# Variants of a minibinder against an MPN domain-containing protein

The target, an MPN domain-containing protein from Gammaproteobacteria (possibly one domain of it): MSIKCWPASERPRERLLKQGAAALSDAELLAIFLRTGSARASAIEMARTMIGEFGSLFDLLNASQEQLLACHGMGDAKVAHLMAALEMGRRYVGHQLQQHHQLNEPALVKQYFSQQLRHEPREVFAAMFLDSQLRLIQFEKIFYGSITQCSVHIREIMRLALTHRAVNLIVAHNHPDAPAQPSPADRQLTLQLMQACQLLDIRLVDHVIVGQDMVLSFAEQGYMPV

The starting minibinder, 89 residues long: DAALRQADRDSQKAFDLGMGAYQAALAGDDDLANELAGQFFGHTDVLLDWLAELAKSQPPRAKASLEYDHEALRSIRKQVAEVARRMNQ

The predicted pose of the binder on its target:
């Protein structure tokens, strides 16, 4: 058997190496990652089917473990590979953010929080502690479970900010299985947190909500308190 | 430890008083702002010394927590004093 008779999945690998990743379709990129097809479908055919079922590559990559396992041909090994690759991507982005990148682009901030929070099964409140140049000092997931307005929680966030010597703060939380739209409680928490930051000469830059439908930035929407 | 729990309660009360004074000033309620600022300064005049003294005998984690509360309350005192100064033009 000659190399020319290899499965179609080998062609996307060859194209990537010769032409770069940008030349490949979403299905071709996913097919390389899946490695093999099934008895009745090549890896590229599986990739197209999965993208179609989820609506987009983005929606597929944000699917739960359970949803991925439900796909035909997707066993524990393939799902584990995909989840490991997503985790490696989160770590790469986090490392780049810590290395010297200023977080003055909402898209980068939203992407990072989405990668960290989207698959959390419960509400998680997280923060990016930033220096005067908006460089990441530290990312922390601070509270787990229902996020409510509470002065005790705000005081703990301020303690962490002082611990990290942060002068800029970006906060986020997720809405598990719910839209990103802010609740009245989310708006009130943001107001009280901004007031506490003002008392400590810290700037609250943004509040990001990671919902099932989208990633929402208070700053981009004009929701930040004045 | 009873001392640490009392320090935490007193620090929370101070934080709430300082926040309350600041919020009242922003709302233009000068009488409430002055009342809460007075309570805040009276409470923190004693509390800051006690937090500093208590921290000397604590293990590193508890010591750090007390020191951060002390630092935060000192910063809040500066801001509340500035707000009070502006109200008394």
């Amino acid at each position: 058997m000659s190399i020319k008779c290899w499965p179609a999945s080998e062609r996307p690998r060859e194209r990537l190496l010769k032409q770069g990743a940008a030349a490949l379709s979403d299905a071709e990129l996913l097919a390389i990652f899946l490695r093999t097809g099934s008895a009745r479908a090549s890896a590229i055919e599986m990739a197209r089917t999965m993208i179609g079922e989820f609506g987009s590559l983005f929606d597929l990559l944000n699917a739960s473990q359970e949803q991925l396992l439900a796909c035909h041909g997707m066993g524990d090994a393939k799902v584990a590979h995909l989840m490991a690759a997503l985790e490696m991507g989160r770590r790469y982005v986090g490392h780049q953010l810590q290395q010297h990148h200023q977080l003055n682009e909402p898209a980068l901030v939203k992407q990072y929080f989405s990668q960290q929070l989207r698959h959390e099964p419960r509400e998680v409140f997280a923060a990016m502690f930033l220096d005067s140049q908006l460089r990441l000092i530290q990312f922390e997931k601070i509270f787990y479970g229902s996020i409510t307005q509470c002065s005790v929680h705000i005081r703990e966030i301020m303690r962490l900010a002082l611990t990290h010597r942060a002068v800029n703060l970006i906060v986020a939380h997720n809405h598990p299985d719910a839209p990103a739209q802010p609740s009245p409680a989310d708006r009130q928490l943001t107001l009280q947190l901004m007031q506490a930051c003002q008392l400590l000469d810290i700037r609250l830059v943004d509040h990001v909500i990671v919902g099932q439908d989208m990633v929402l930035s208070f700053a981009e929407q004009g929701y930040m308190p004045v | 430890d009873a001392a640490l729990r009392q320090a935490d309660r007193d620090s929370q009360k101070a934080f709430d008083l300082g926040m309350g004074a600041y919020q009242a000033a922003l709302a233009g309620d000068d009488d409430l702002a002055n009342e809460l600022a007075g309570q805040f300064f009276g409470h923190t005049d004693v509390l800051l010394d006690w937090l500093a003294e208590l921290a000397k005998s604590q293990p590193p984690r508890a010591k750090a927590s007390l020191e951060y509360d002390h630092e935060a309350l000192r910063s809040i005192r500066k801001q509340v004093a500035e707000v009070a100064r502006r109200m008394n033009q």

The site was mostly helical. The target's Arg155 and Arg159 formed a basic patch near Ser151, while Ala196, Leu199 and Leu200 offered a nonpolar surface bordered by glutamines and Asp201. The binder met these with its first and third helices. Below, residues numbered above 150 belong to the target and all others to the binder. All structures and binding effects were predicted by computation, and none was measured.

## Trial 1: Gly18Met and Ile76Trp

The first variant had methionine in place of Gly18, which grazed Leu199, and tryptophan in place of Ile76, which rested against Leu199 and Leu200. The modelled interface deteriorated sharply from the start, and no reliable pose emerged. Added bulk may have crowded Leu199, though neither mutation could be blamed individually.

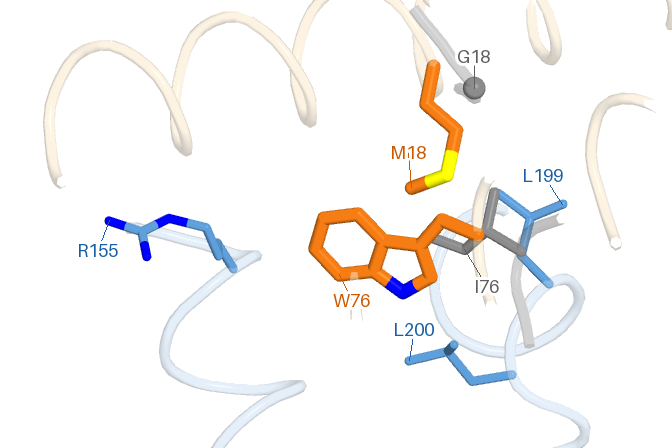
Ile76Trp and Gly18Met, with old side chains gray, new ones orange, and the target's Arg155, Leu199 and Leu200 blue. Dashes in these pictures mark polar contacts in a single prediction; some don't hold up in repeat predictions, and the text doesn't count them.

## Trial 2: Gln12Ser

Serine went in place of Gln12, which hydrogen-bonded to Ser151 and Arg155 and lay against Val152. The calculation strongly disfavored it and could not place the binder with confidence. Serine was probably too short to span those partners.

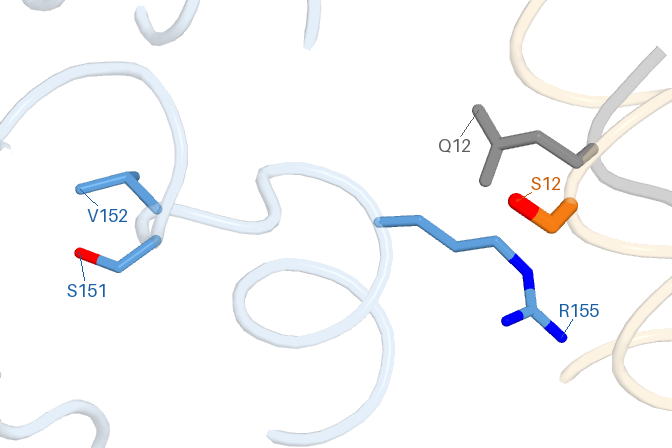
Gln12Ser beside the target's Ser151, Val152 and Arg155.

## Trial 3: Gln12Phe and Tyr22Phe

Phenylalanine was put in place of both Gln12 and Tyr22. The tyrosine, further along the first helix, touched Gln195 and Leu199 and hydrogen-bonded to Gln198. A large predicted loss followed, with no dependable pose. Both mutations removed hydrogen-bonding groups, and either could have been responsible.

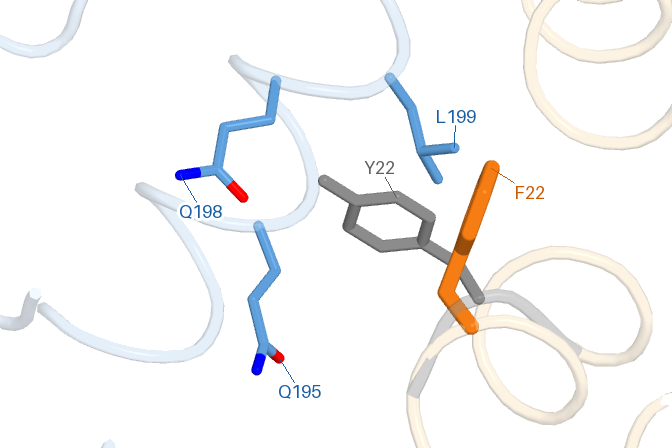
Tyr22Phe laid onto the earlier pose, with the target's Gln195, Gln198 and Leu199.

## Trial 4: Gln58Asn

This trial put asparagine in place of Gln58, a loop residue without lasting target contact. It was predicted to weaken binding greatly. Asn58 likewise held no contact, while Tyr68 gained one with Arg159. The contacts did not explain the result.

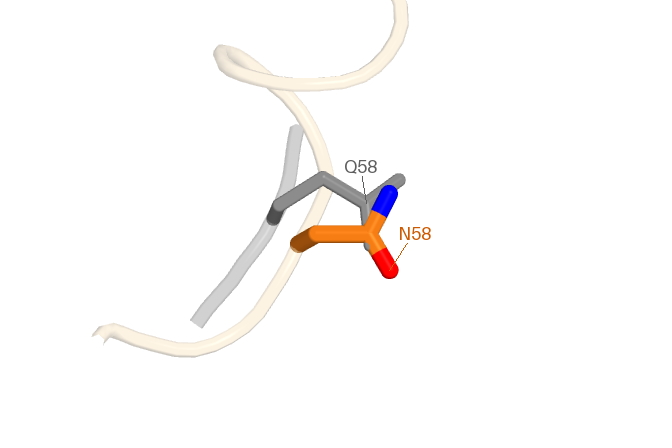
Gln58Asn, with no target residue near enough to draw.

## Trial 5: Gln12Val and Tyr68Gln

Valine in place of Gln12, the partner of Ser151 and Arg155, came with glutamine in place of Tyr68, which leaned on Leu162 and Thr163 from the third helix. The pair was heavily disfavored, and its placement was uncertain. Lost hydrogen bonds, lost aromatic packing or both were plausible causes.

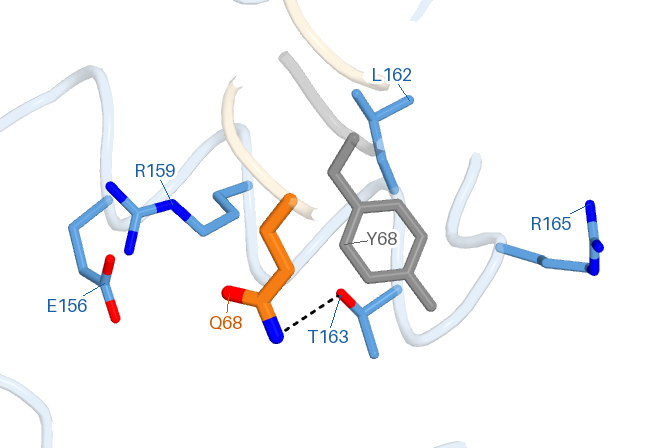
Tyr68Gln among the target's Arg159, Leu162, Thr163 and their neighbors.

## Trial 6: Met19Ser

Serine was tried in place of Met19, which reached from the first helix to Gln195, Ala196 and Leu199. The predicted loss was large, leaving the starting design as the current lead. No convincing complex formed in the model, perhaps because a small polar residue could not cover this patch.

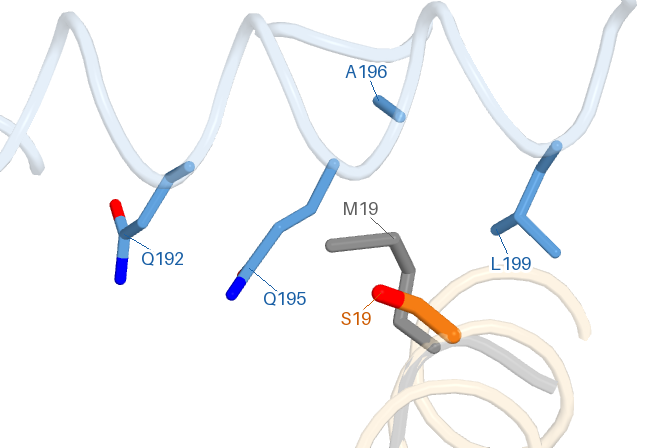
Met19Ser near the target's Gln192, Gln195, Ala196 and Leu199.

## Trial 7: Met19Leu and Gln79Lys

Leucine went in place of Met19, over that same patch, and lysine in place of Gln79, a third-helix residue that touched Leu199 and hydrogen-bonded to Asp201. The modelled interface improved greatly, and both mutations entered the current lead.

Leu19 retained methionine's partners, while Lys79 stayed against Leu199 and formed a salt bridge with Asp201. Elsewhere, Phe15 reached Met158, Gln23 hydrogen-bonded to Gln192, and a backbone hydrogen bond joined Asp8 and Arg155. Ser75 lost its bond to the Leu199 backbone. Charge pairing and leucine's lower flexibility may both have helped, but their effects were not separated.

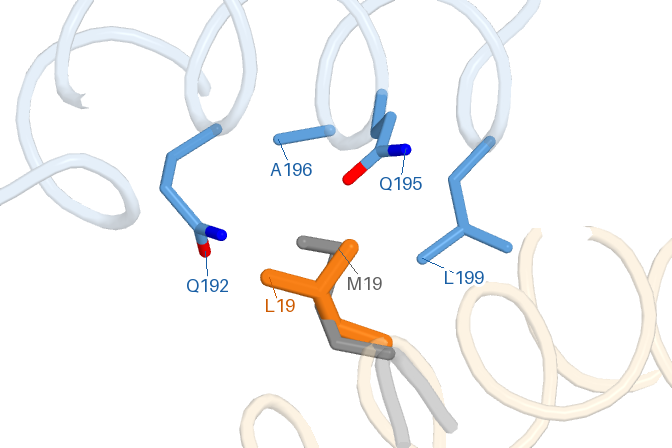
Met19Leu facing the target's Gln192, Gln195, Ala196 and Leu199.

## Trial 8: Asp8Leu and Tyr22Gly

Leucine in place of Asp8, salt-bridged to Arg155, was combined with glycine in place of Tyr22, which covered Gln195, Gln198 and Leu199. Binding was predicted to weaken severely, and the pose was unresolved. Removing a charge and a ring may have loosened both ends of the first helix's contact surface.

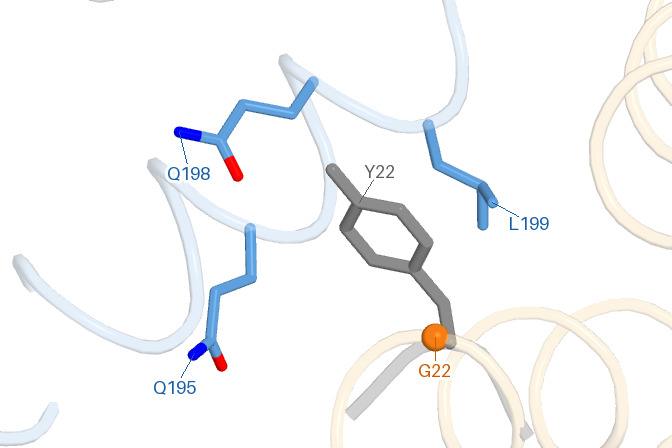
Tyr22Gly superimposed on the earlier pose, by the target's Gln195, Gln198 and Leu199.

## Trial 9: Asp8Gln and Ser65Ala

This variant carried glutamine in place of Asp8, the partner of Arg155, and alanine in place of Ser65, which brushed Arg159 from the third helix. The modelled interface deteriorated markedly. Neither new residue engaged the target consistently, and Leu19 lost contact with Gln195. The missing salt bridge was a likely contributor, though this pair alone could not establish that.

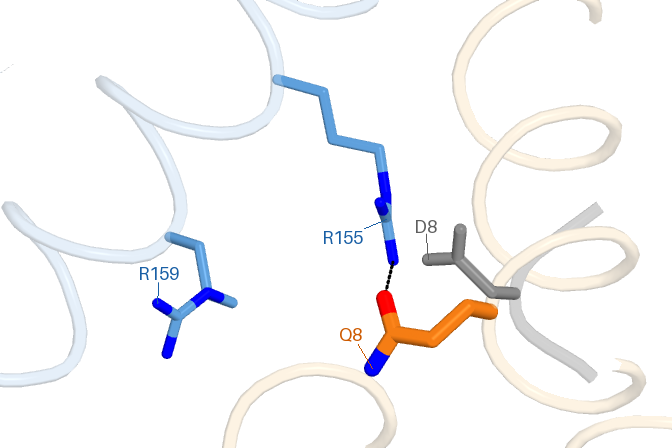
Asp8Gln with the target's Arg155 and Arg159.

## Trial 10: Phe15Asp and Lys79Ser

Aspartate went in place of Phe15, whose ring met Ile154, Arg155 and Met158, and serine in place of Lys79, the partner of Asp201. The result was a large predicted loss without a trustworthy pose. A charge beside nonpolar residues, the broken salt bridge or both could account for it.

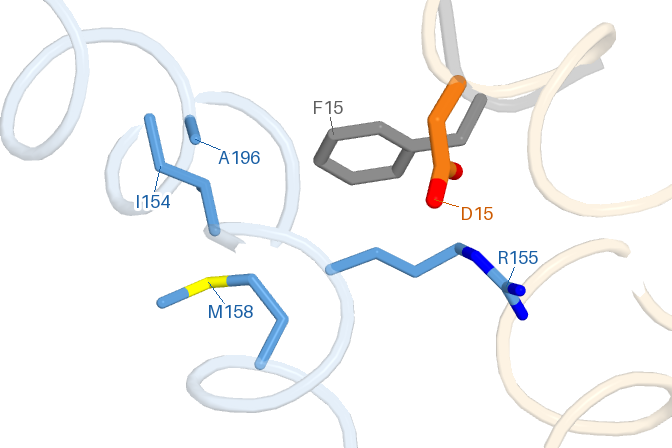
Phe15Asp overlaid on the earlier pose, with the target's Ile154, Arg155, Met158 and Ala196.

## Trial 11: Lys79Leu

The sole mutation was leucine in place of Lys79, which contacted Leu199 and Asp201. It was strongly disfavored by the calculation. Leu79 still touched Leu199, but the salt bridge vanished and the binder sat differently. Nonpolar contact alone seemed insufficient here, suggesting that pairing with Asp201 helped orient the binder.

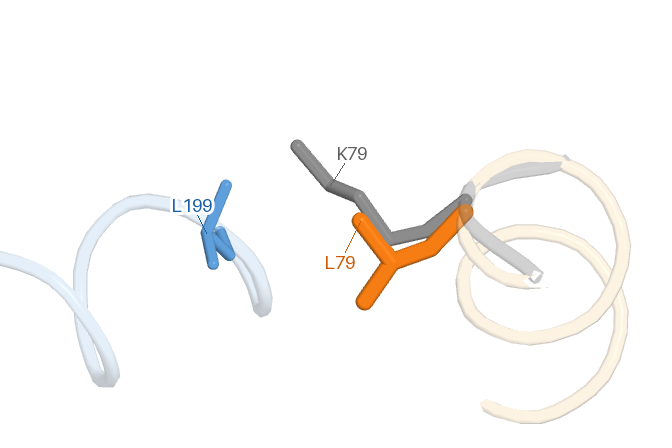
Lys79Leu beside the target's Leu199, with the old binder laid onto the new pose.

## Trial 12: Asp8Gln

Glutamine in place of Asp8, opposite Arg155, was now tested with Ser65 intact. The predicted loss was again large. Gln8 only skimmed Arg155, which suggested that a neutral amide could not stand in for the carboxylate.

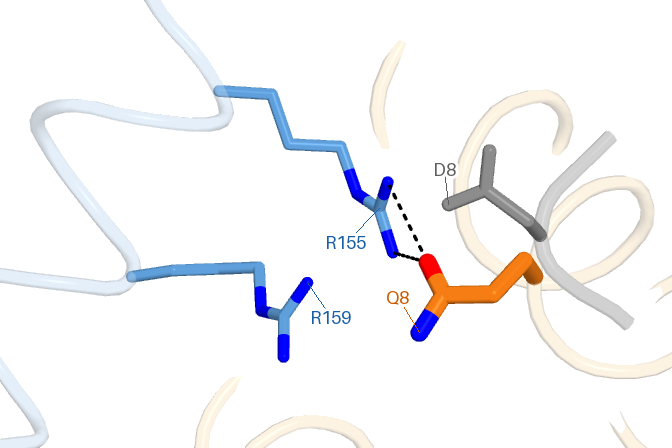
Asp8Gln opposite the target's Arg155 and Arg159.

## Trial 13: Gln23Asn

Asparagine was put in place of Gln23, which hydrogen-bonded from the first helix to Gln192 and Gln195. The modelled interface deteriorated steeply. Asn23 scarcely reached Gln195, and packing was lost between Phe15 and Met158, Leu19 and Ala196, and Tyr22 and Gln195. Glutamine's extra methylene probably supplied the reach that kept this helix seated.

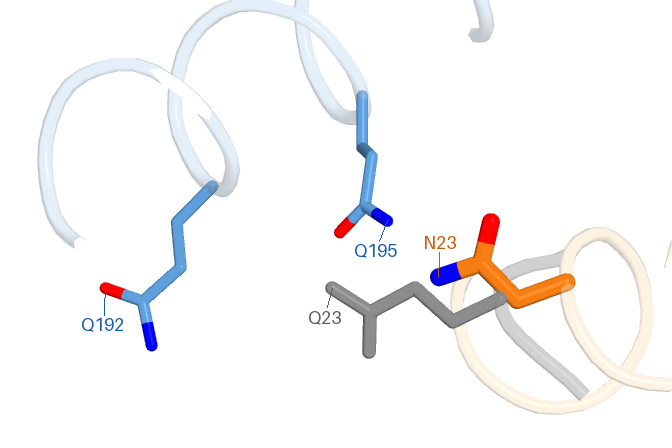
Gln23Asn next to the target's Gln192 and Gln195.

## Trial 14: Gly18Tyr and Lys79Leu

Tyrosine in place of Gly18, at the edge of Leu199, accompanied leucine in place of Lys79, which paired with Asp201. The calculation heavily disfavored the variant and gave no credible pose. Leu79 had been costly alone, so the tyrosine's own effect remained unknown.

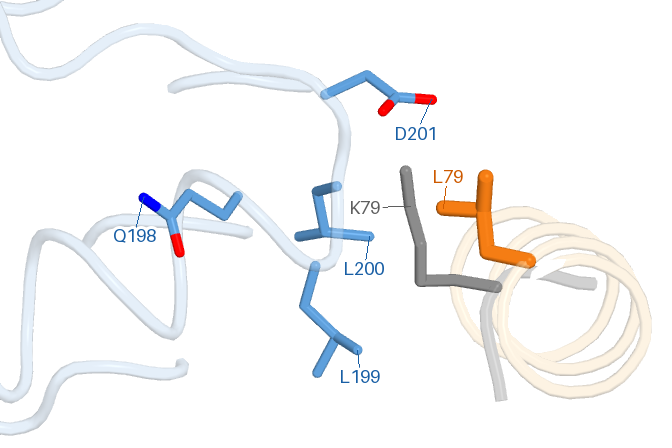
Lys79Leu set onto the earlier pose, with the target's Gln198, Leu199, Leu200 and Asp201.

## Trial 15: Ser75Arg

Arginine went in place of Ser75, a third-helix residue in marginal contact with Leu199 and Leu200. This was predicted to strengthen binding, and Arg75 joined the current lead. It lay against Leu200, plausibly using the hydrocarbon part of its long side chain. Gln12 showed a hydrogen bond to Ser151 and contact with Val152 that the preceding lead lacked, and Phe15 reached Ser151. A salt bridge between Glu71 and Arg165 was lost.

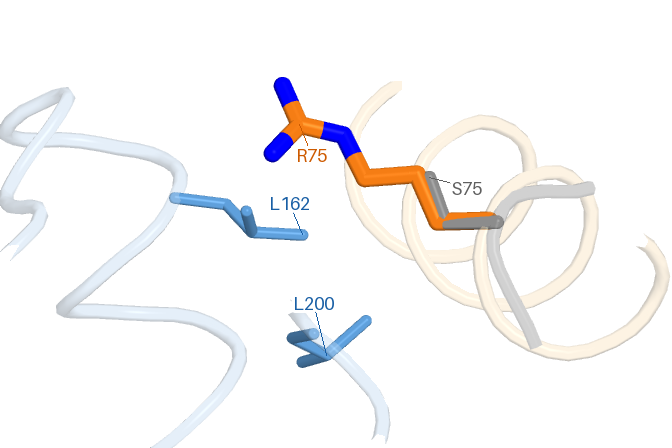
Ser75Arg near the target's Leu162 and Leu200.

## Trial 16: Tyr68Ile

Isoleucine was tried in place of Tyr68, which by then touched Arg159, Leu162 and Thr163. The calculation favored it, and it was carried forward. Ile68 kept Arg159 and Leu162 as partners but released Thr163, and Phe15 left Ser151. Arg159 gained a hydrogen bond from Ser65 and packing from Asp69, so the smaller side chain may have let the third helix settle around that arginine.

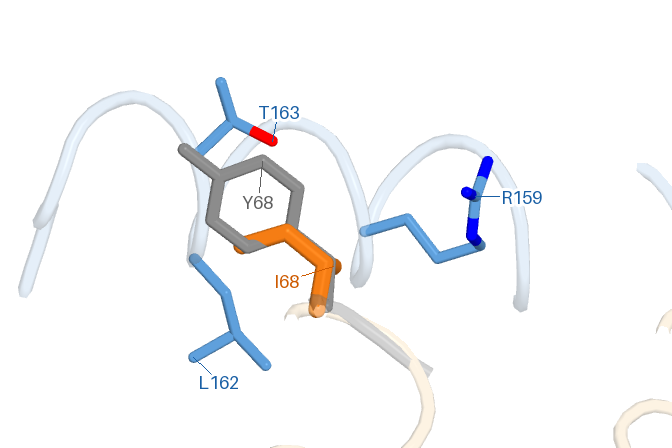
Tyr68Ile with the target's Arg159, Leu162 and Thr163.

## Trial 17: Phe15His and Arg75Thr

Histidine in place of Phe15, which contacted Ile154, Arg155 and Met158, was paired with threonine in place of Arg75, which rested on Leu200. The outcome was a predicted loss. His15 retained only Arg155, while Thr75 still touched Leu200. Glu71 recovered its salt bridge with Arg165, but Gln12 and Asp16 lost their hydrogen bonds to Ser151, and Gln12 left Val152. The smaller, more polar ring may have fitted less well, though Thr75 could also have contributed.

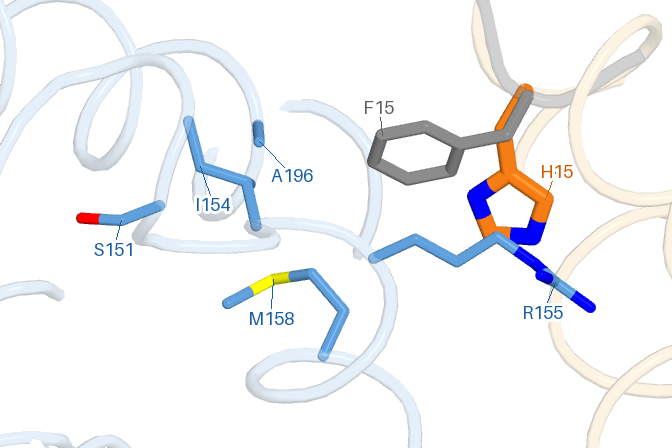
Phe15His amid the target's Ser151, Ile154, Arg155, Met158 and Ala196.

## Trial 18: Asp69Val

Valine went in place of Asp69, which formed salt bridges from the third helix to Arg155 and Arg159. Binding was predicted to weaken greatly. Val69 made no persistent contact, Asp8 lost its salt bridge, and Gln12 lost Ser151 and Val152, although Asp16 now paired with Arg155. Asp69 had probably helped position the arginines for the surrounding polar network.

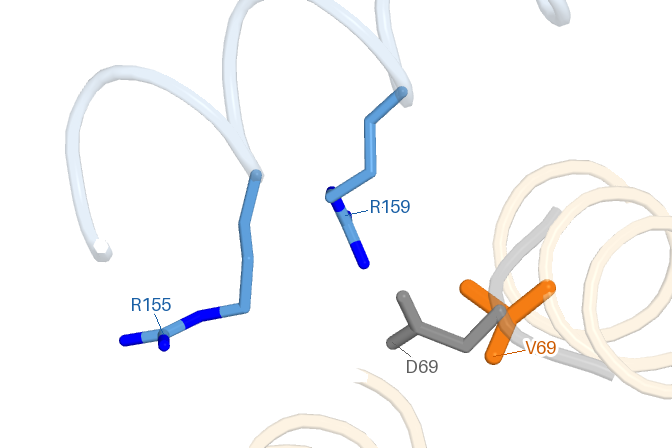
Asp69Val facing the target's Arg155 and Arg159.

## The final design

The best design had leucine in place of Met19, isoleucine in place of Tyr68, arginine in place of Ser75 and lysine in place of Gln79. It showed a large predicted gain over the start, and its interface was modelled with confidence.

Its sequence: DAALRQADRDSQKAFDLGLGAYQAALAGDDDLANELAGQFFGHTDVLLDWLAELAKSQPPRAKASLEIDHEALRRIRKKVAEVARRMNQ

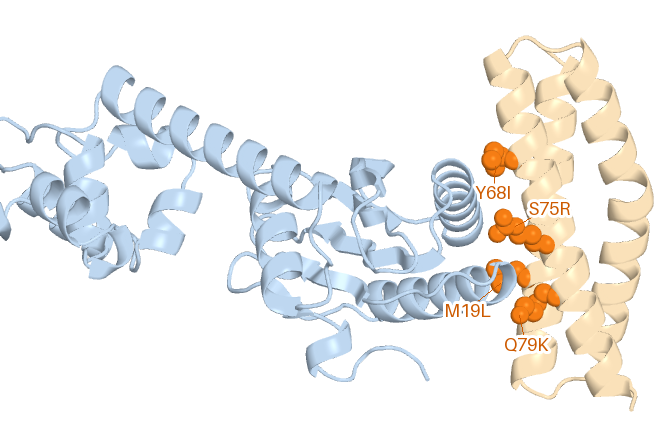
The final complex, with the target pale blue, the binder pale orange and side chains differing from the start as orange spheres.

## What this target wants from a binder

At the basic patch, the predictions favored aspartates at binder positions 8 and 69, even though Asp8 lay near the target's like-charged Glu156. Alongside them they favored a long hydrogen-bonding glutamine at 12 and isoleucine over tyrosine at 68. Phenylalanine at 15, against Ile154 and Met158, was supported only by paired mutations.

Around the target's Leu199 and Leu200, the predictions favored a nonpolar residue at 19 and long side chains nearby: glutamine at 23 to reach Gln192 and Gln195, arginine at 75 to cover Leu200, and lysine at 79 to pair with Asp201. Keeping Gly18, Tyr22 and Ile76 also appeared preferable, though none was changed alone.

The calculations argued against neutralizing the aspartates at 8 and 69, shortening the glutamines at 12 and 23, placing a small polar residue at 19 or a nonpolar one at 79 and, less certainly, adding bulk at 18 and 76. They also favored retaining the loop's Gln58, for reasons the contacts did not reveal.